Residue replacements in a minibinder against TRIM7-like

The target is the E3 ubiquitin-protein ligase TRIM7-like from Sauria.

Target sequence: MNCGFGLRQATVSQLQSSHLKNGHKNVTLDPDTANPYLILSEDRKSVRDGEVRRRLPNNPERFDTHGDVLGCEGFTSGRHFWEVIVGREEGWGVGVARKSVKRKGDLGFDTTEGIWGLGKWDGGYKLCSPYEDPVPSEEPERIRVTLNCEGRRVSFYDADTAALLHADTAAPFSGETLQPYFYVSEKANLRLS

Starting binder sequence: RDDDDEVEALLRALARLLFRFRWFRFRFEERERRLAARARRRRFRDDDDDEEDEEERRRFRRSMDKFYSNFMKEFLEVLEELLRVRRRRR

A model of the two together, with the target as the first chain:
Amino acid sequence: MNCGFGLRQATVSQLQSSHLKNGHKNVTLDPDTANPYLILSEDRKSVRDGEVRRRLPNNPERFDTHGDVLGCEGFTSGRHFWEVIVGREEGWGVGVARKSVKRKGDLGFDTTEGIWGLGKWDGGYKLCSPYEDPVPSEEPERIRVTLNCEGRRVSFYDADTAALLHADTAAPFSGETLQPYFYVSEKANLRLS
Amino acid sequence: RDDDDEVEALLRALARLLFRFRWFRFRFEERERRLAARARRRRFRDDDDDEEDEEERRRFRRSMDKFYSNFMKEFLEVLEELLRVRRRRR
Repeated sequence: MNCGFGLRQATVSQLQSSHLKNGHKNVTLDPDTANPYLILSEDRKSVRDGEVRRRLPNNPERFDTHGDVLGCEGFTSGRHFWEVIVGREEGWGVGVARKSVKRKGDLGFDTTEGIWGLGKWDGGYKLCSPYEDPVPSEEPERIRVTLNCEGRRVSFYDADTAALLHADTAAPFSGETLQPYFYVSEKANLRLS
Repeated sequence: RDDDDEVEALLRALARLLFRFRWFRFRFEERERRLAARARRRRFRDDDDDEEDEEERRRFRRSMDKFYSNFMKEFLEVLEELLRVRRRRR
């Protein structure tokens, strides 16, 4: 057995190709952090907002108020990126959050809360406070989130055109572990690709 | 002048408050729409479902009231300070 559940040379080749993509991370969503209204796919690669609150525990790490969820892996060093298919609807956010981000109650879209994000809500594209909103020339359908831990930078690109949407060159992460962050509302559907 | 710097800082603080207001308003109004739609679709529900829905509605109302009250308080404080700075002009 080469590396677990039925992995073979083809699967190893796919993993090796992923590693060769300059720090491409296979991000999955952490169901223990997901707000009870959120519906995650079985492969933990997609999330949408549901109509019915699920009967889930109110564990300390779970967001209890709005449709937020974190990725499973935390980062303290290195350069990483992942891509998110965001579609055309509004009501979503993607980025990174400190592991210490507030889980209970309302959470601001704000760097002082420990979030560095890009979203589409309230009629347009937004960056977390205090950054100015972007005006993309084309509406991105897939966003690349890049994290440079040593450089203290989170950047957002249109993954299809390579257009830079925002580079945050003054993001004081303070050495804390960072996790992928996602927000989704009623109409939006996010998928890690 | 120092007064111009204070006004600029207060205007930036106001802009941050307004951004925060739009964010929280968006998320609260979305949840309000969801709760209203759920209430309209209810025809027959068991007692456990009704009890959980009632608790969620109470929690939501408290959070919404607290947010709007706190926002208004903070907004008025920034406006009062801006007026004080303008009154000190020489």

All structures and outcomes here are computed, so each verdict reflects a predicted interface rather than a laboratory measurement.

The first candidate applies R31Y/R59H to the starting design, which serves as the baseline, and it underperforms in silico. On the binder's first helix, Arg31 grazes target Thr65 and His66, whereas Tyr31 finds no lasting partner. On the second helix, His59 removes a positive charge near target Arg53 and hydrogen-bonds to target Thr65. That looks favorable, so the contacts do not readily explain the result. Neither replacement is kept.

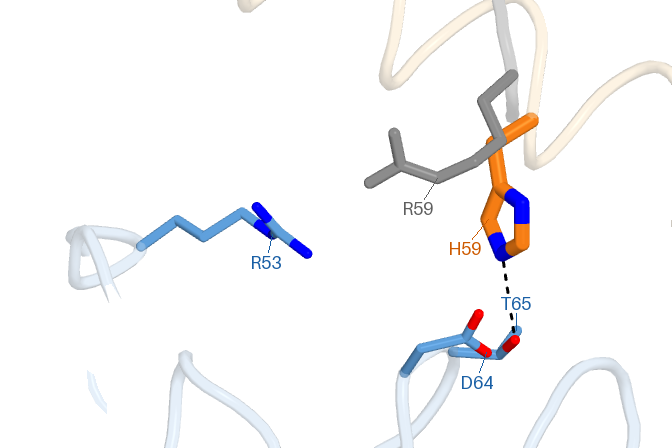
R59H near target Arg53, Asp64 and Thr65, with the old side chain in gray, the new one in orange and target residues in blue. The close-ups each come from a single predicted structure, whose polar contacts are dashed; only those that persist from model to model count as bonds in the text.

E30K/R38Q is predicted to be very harmful. Binder Glu30 hydrogen-bonds to target Ser185 and the backbone of Glu186, although it lies near the like-charged target Asp49. Binder Arg38 only brushes target Glu51 and Val52. Lysine might seem to suit the acidic surroundings of position 30, but the candidate cannot be placed reliably on the target, leaving no new contacts to inspect.

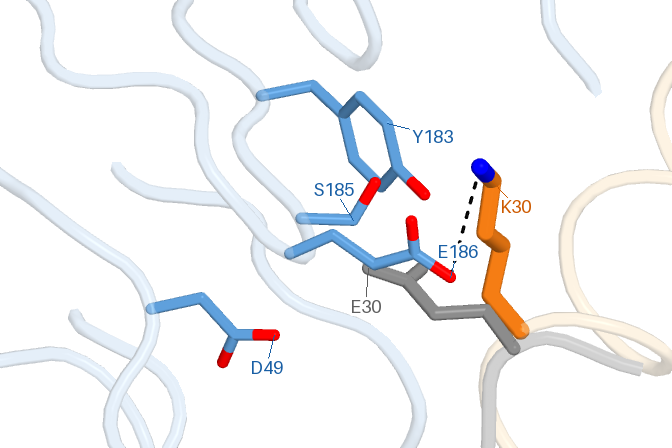
E30K with target Asp49, Tyr183, Ser185 and Glu186.

The next candidate, R22Q/E52K, underperforms badly in silico. Binder Arg22 forms a salt bridge with target Asp122 that a neutral glutamine cannot reproduce. Binder Glu52, on the second helix, has no stable contact in the baseline, and lysine reverses its charge. No dependable binding arrangement emerges, and either replacement could be responsible.

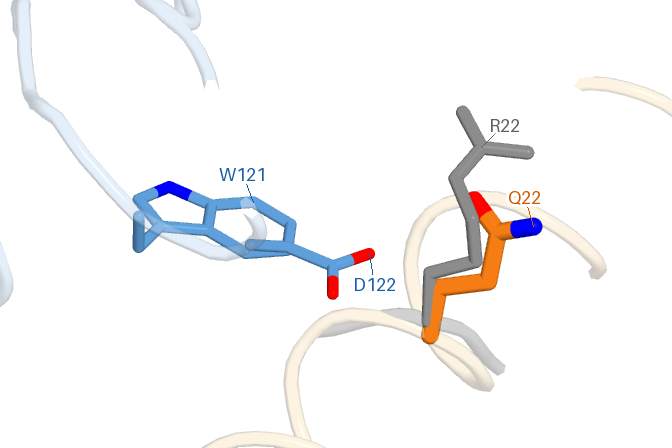
R22Q beside target Trp121 and Asp122.

F26G/R27K, at neighboring positions on the first helix, is predicted to be severely harmful. Binder Phe26 rests against target Gly91, Trp121, Asp122 and Tyr183. Binder Arg27 lies against target His66 and Tyr183, pairs with Asp68 and hydrogen-bonds to the Leu107 backbone. The candidate's position on the target is uncertain. Glycine removes the ring and tends to destabilize helices, while lysine keeps the charge but lacks arginine's flat hydrogen-bonding group, so both may contribute.

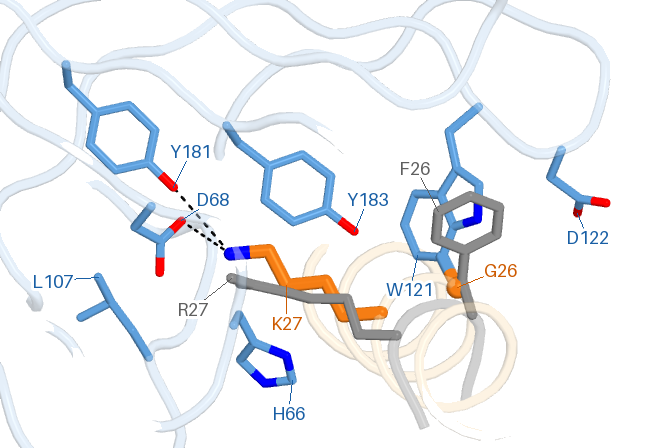
F26G and R27K among target residues including His66, Asp68, Trp121 and Tyr183.

With F24A/F26H, the binder underperforms by a wide margin in silico. Its Phe24 normally covers the target loop of Asp106, Leu107 and Gly108, a surface that alanine is probably too small to span. Histidine meanwhile puts a smaller, more polar ring at binder position 26. The prediction offers no trustworthy complex, and this pair alone cannot separate the two effects.

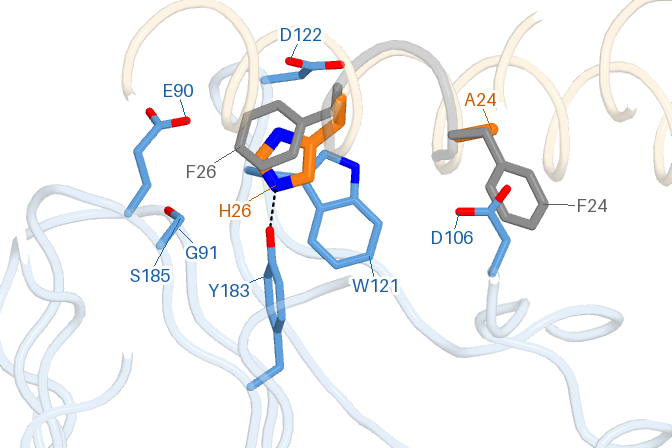
F24A and F26H with target residues including Asp106, Trp121 and Tyr183.

The pair W23Y/R31T is predicted to be strongly harmful. Binder Trp23 nestles against target Gly108, Phe109, Trp121 and Tyr183 and hydrogen-bonds to the Leu107 backbone, while binder Arg31 makes only glancing contact. After the replacements, the binder has no well-defined placement. Losing the broad indole ring is the likelier cause, although it is not tested alone. The starting design remains the baseline.

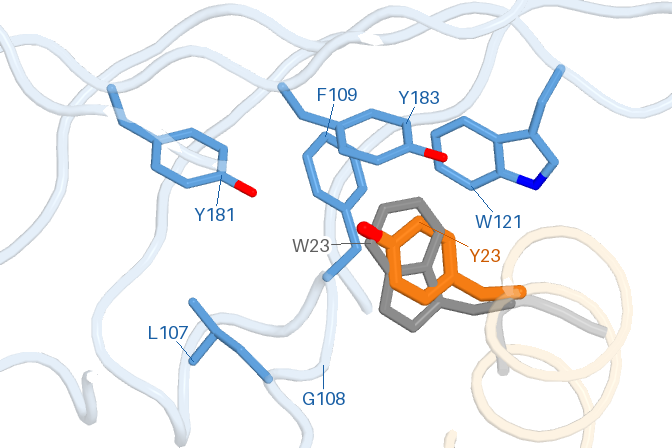
W23Y amid target Leu107, Gly108, Phe109, Trp121, Tyr181 and Tyr183.

R38Q on its own outperforms the baseline in silico. Where binder Arg38 skimmed target Glu51 and Val52, Gln38 settles against target Tyr37 and Val52 and hydrogen-bonds to Tyr37 and the Arg53 backbone. Binder Arg41 also gains contact with target Val52. A shorter, neutral amide appears to fit these loops better. The result also points to E30K as the problem in the earlier E30K/R38Q pair. R38Q joins the baseline.

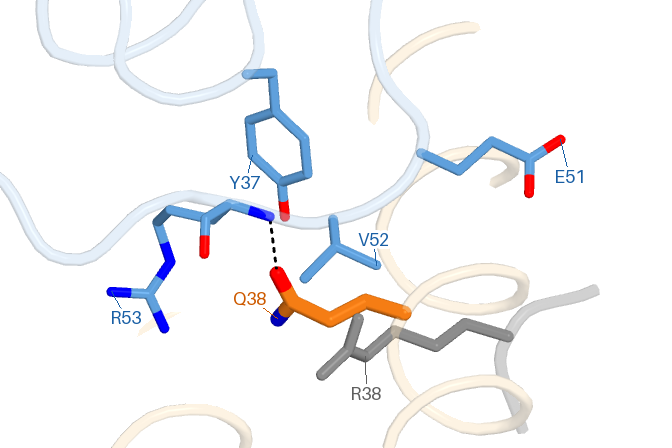
R38Q next to target Tyr37, Glu51, Val52 and Arg53.

Adding R27H/Q38W is predicted to be harmful. Binder His27 still touches target His66 and Tyr183 and makes a hydrogen bond to His66, but the salt bridge to target Asp68 is gone. Binder Trp38 keeps contact with target Val52 while giving up glutamine's hydrogen bonds, and binder Arg41 loses its salt bridge with target Glu51. Both sites sacrifice specific polar interactions, which plausibly explains the decline.

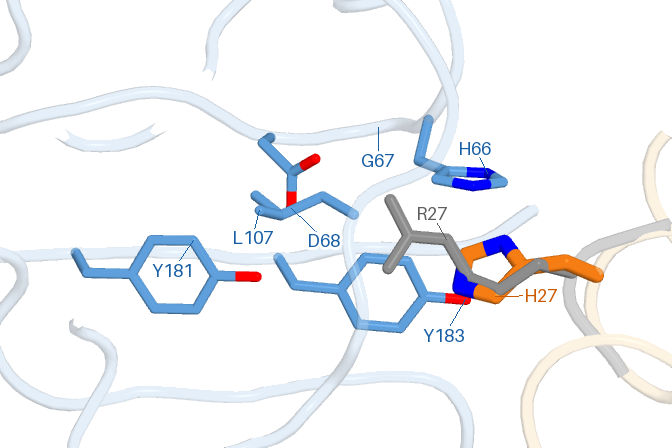
R27H with target residues including His66, Asp68, Leu107 and Tyr183.

D49E, on the second helix, is predicted to be harmless, leaving performance about the same. Binder Asp49 forms a salt bridge with target Arg55, whereas the longer Glu49 scarcely meets that residue. Since weakening the pair costs nothing evident, it is probably a minor part of the interface. The baseline keeps aspartate.

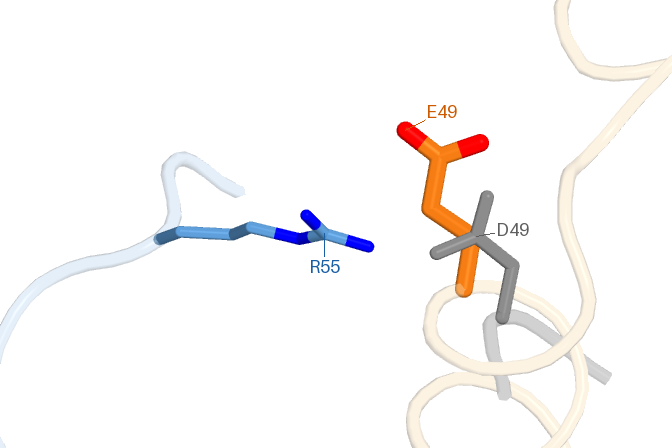
D49E alongside target Arg55.

A candidate carrying E30K/E52D greatly underperforms in silico. In the current baseline, binder Glu30 hydrogen-bonds to target Tyr183 and leans on Ser185, and binder Glu52 forms a salt bridge with target Arg53. The altered binder yields no reliable complex. Shortening residue 52 may matter, but both candidates containing Lys30 fail in the same way, suggesting that lysine is poorly tolerated there.

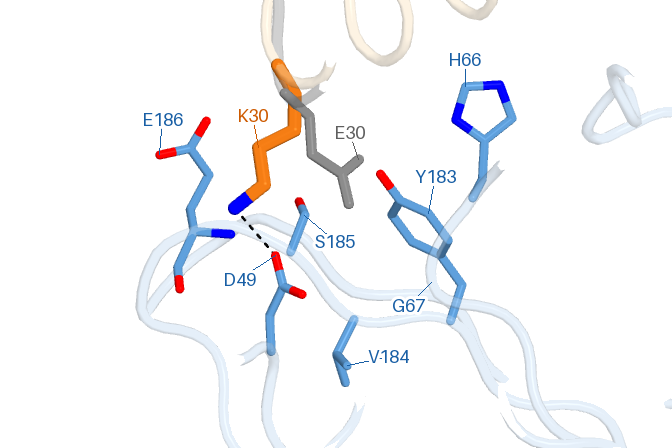
E30K among target residues including Asp49, Tyr183, Ser185 and Glu186.

F26H/E52N is predicted to be helpful. Binder His26 preserves ring contact with target Trp121 and Tyr183 and adds a hydrogen bond to Tyr183, which a phenylalanine side chain cannot make. Binder Arg34 gains contact with target Asp49 and a hydrogen bond to the Val184 backbone. Asn52 gives up the salt bridge to target Arg53, and binder Arg22 loses its bridge to target Asp122.

The new histidine bond is an appealing explanation, though neither replacement is isolated. The result also casts suspicion on F24A in the earlier F24A/F26H pair. The baseline now carries F26H/R38Q/E52N.

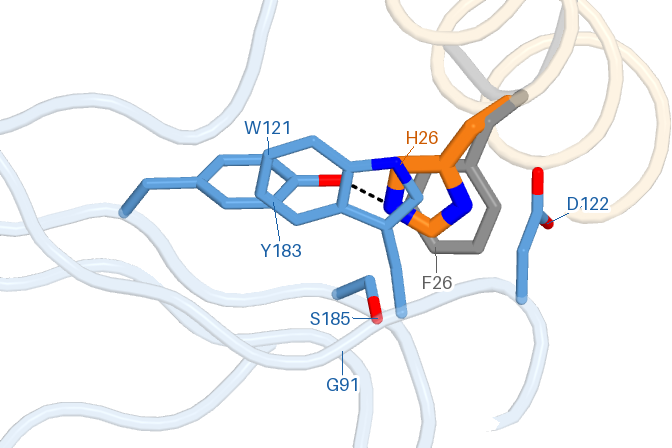
F26H beside target Gly91, Trp121, Asp122, Tyr183 and Ser185.

F67Q underperforms this baseline in silico. Binder Phe67, on the second helix, has no persistent target contact, and Gln67 only grazes target Asp106. Elsewhere, the salt bridge between binder Arg20 and target Glu113 disappears. Local contacts explain little, but the phenylalanine may help hold the binder's helices in position.

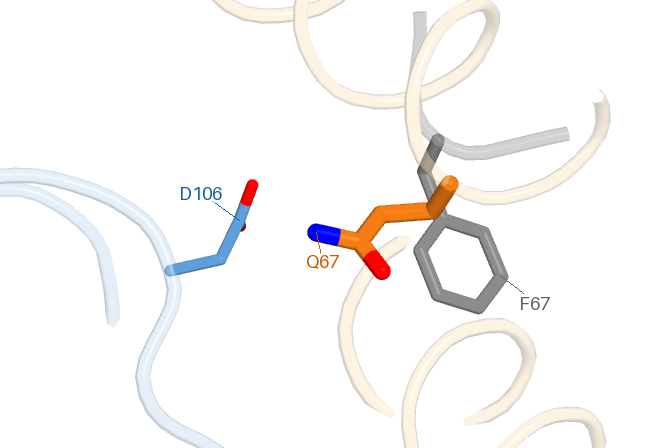
F67Q near target Asp106.

The two conservative replacements E56D/K66R are predicted to be harmful. Binder Glu56 rests on and hydrogen-bonds to target Tyr37 while forming a salt bridge with target Arg53. Asp56, one methylene shorter, retains only a faint contact with Arg53. Neither lysine nor arginine at binder position 66 engages the target steadily, so lost reach at position 56 is the more likely cause.

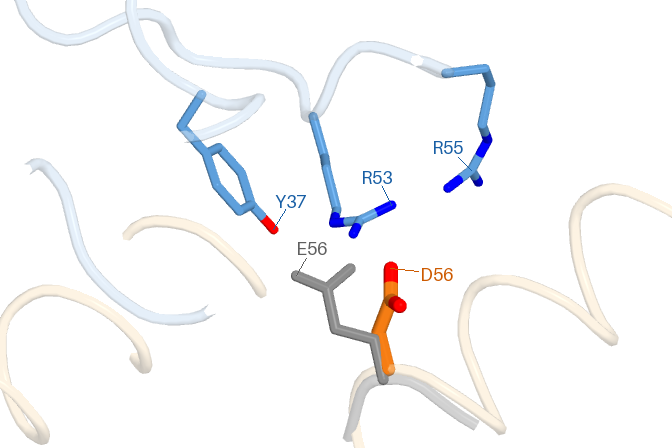
E56D with target Tyr37, Arg53 and Arg55.

Next comes E30V/A37R, which outperforms the baseline in silico. Binder Glu30 sits close to the negative charges of target Asp49 and Glu186. Val30 gives up a hydrogen bond to the target backbone but removes that repulsion and fits against Ser185 and Glu186. Binder Ala37, which touched target Glu51, becomes an arginine that forms salt bridges with target Asp49 and Glu186, while binder Arg34 lets go of target Asp49 and Val184.

Both replacements seem to suit this acidic patch, and the credit cannot be divided. Given the Lys30 results, the placement of a positive charge probably matters more than simply adding one. Both enter the baseline.

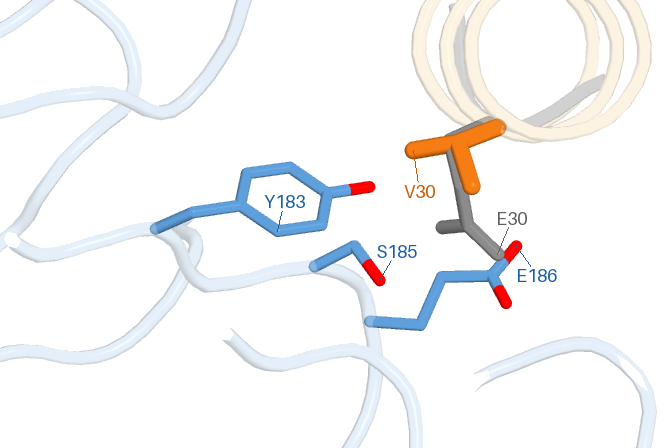
E30V next to target Tyr183, Ser185 and Glu186.

On the updated baseline, F67Q is predicted to be harmful. This time binder Gln67 hydrogen-bonds to target Asp106, where phenylalanine had no lasting contact. The first helix also shifts its contacts: binder Arg31 leaves target Thr65, Arg37 trades target Asp49 for Glu51, and Gln38 swaps its hydrogen bond to target Tyr37 for one to the Glu51 backbone. The added bond apparently does not make up for losing the hydrophobic ring.

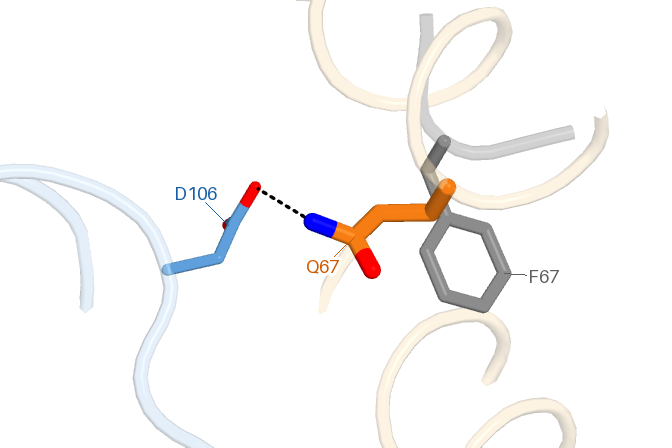
F67Q and target Asp106.

The combination D65A/F67Q underperforms in silico. Binder position 65 has no steady target partner as either aspartate or alanine, and Gln67 merely brushes target Asp106. Binder Arg37 again switches from target Asp49 to Glu51, while binder Arg20 and Arg31 lose target Glu113 and Thr65, respectively. Every candidate with Gln67 falls behind, consistent with an indirect structural role for Phe67.

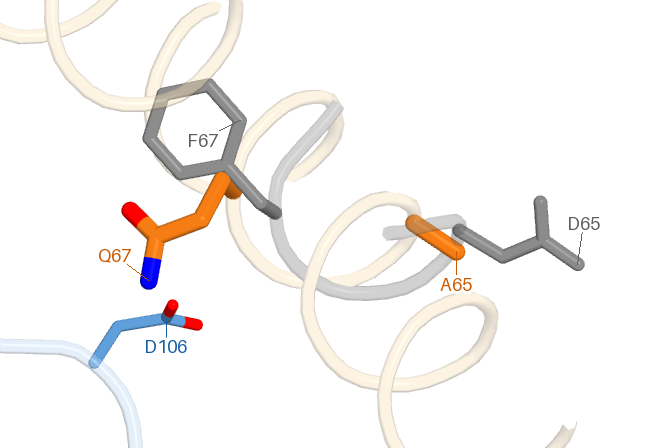
D65A and F67Q, shown with target Asp106.

R25E/Q38L is predicted to be harmful. Binder Arg25 forms a salt bridge with target Asp122, and the negatively charged Glu25 makes no stable contact. Binder Leu38 cannot supply glutamine's side-chain hydrogen bonds and also loses the packing against target Tyr37 and Val52. Nearby, binder Arg41 no longer pairs with target Glu51. Either replacement could account for the decline, and neither is kept.

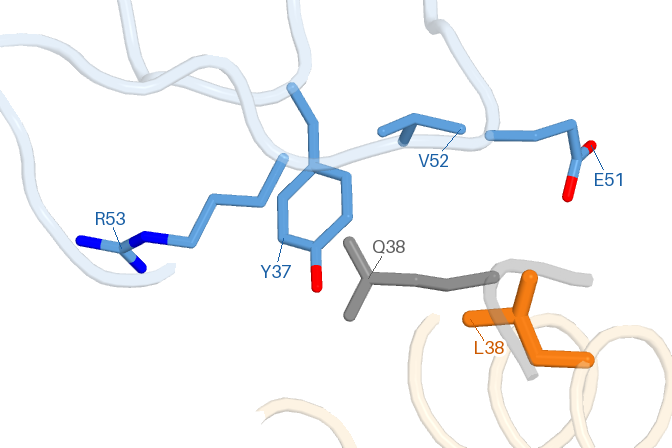
Q38L beside target Tyr37, Glu51, Val52 and Arg53.

The best design overall carries F26H/E30V/A37R/R38Q/E52N and far outperforms the starting binder in silico, with a confidently predicted interface.

Final binder sequence: RDDDDEVEALLRALARLLFRFRWFRHRFEVRERRLARQARRRRFRDDDDDENDEEERRRFRRSMDKFYSNFMKEFLEVLEELLRVRRRRR

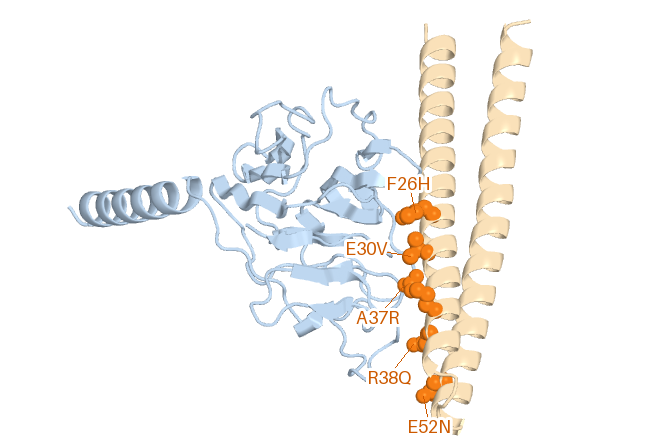
The whole final complex, with the target in pale blue, the binder in pale orange and the side chains that differ from the start as orange spheres.

For this target, the predictions favor a binder whose first helix carries most of the interface. Binder Phe19, Trp23 and Phe24 supply large aromatic surfaces that together cover the target's Asp106 to Phe109 loop, Trp121 and Tyr183. Position 26 suits a ring, with histidine also offering a hydrogen bond, and position 27 suits an arginine that reaches target Asp68. By the acidic target residues Asp49 and Glu186, the favored combination is a compact, uncharged valine at binder position 30 and an arginine at 37. The clearest single preference is for glutamine at 38, bonding to target Tyr37 and the Arg53 backbone. On the second helix, the predictions favor the reach of Glu56 and the hydrophobic ring of Phe67, while position 49 accepts either acidic residue.

The predictions argue against glutamine at binder position 67 and lysine at 30. With less certainty, because the evidence comes from varied pairs of replacements, they also disfavor shrinking Trp23 or Phe24, removing the ring at 26, replacing Arg27, reversing the charge at 25, shortening Glu56 and putting a hydrophobic side chain at 38.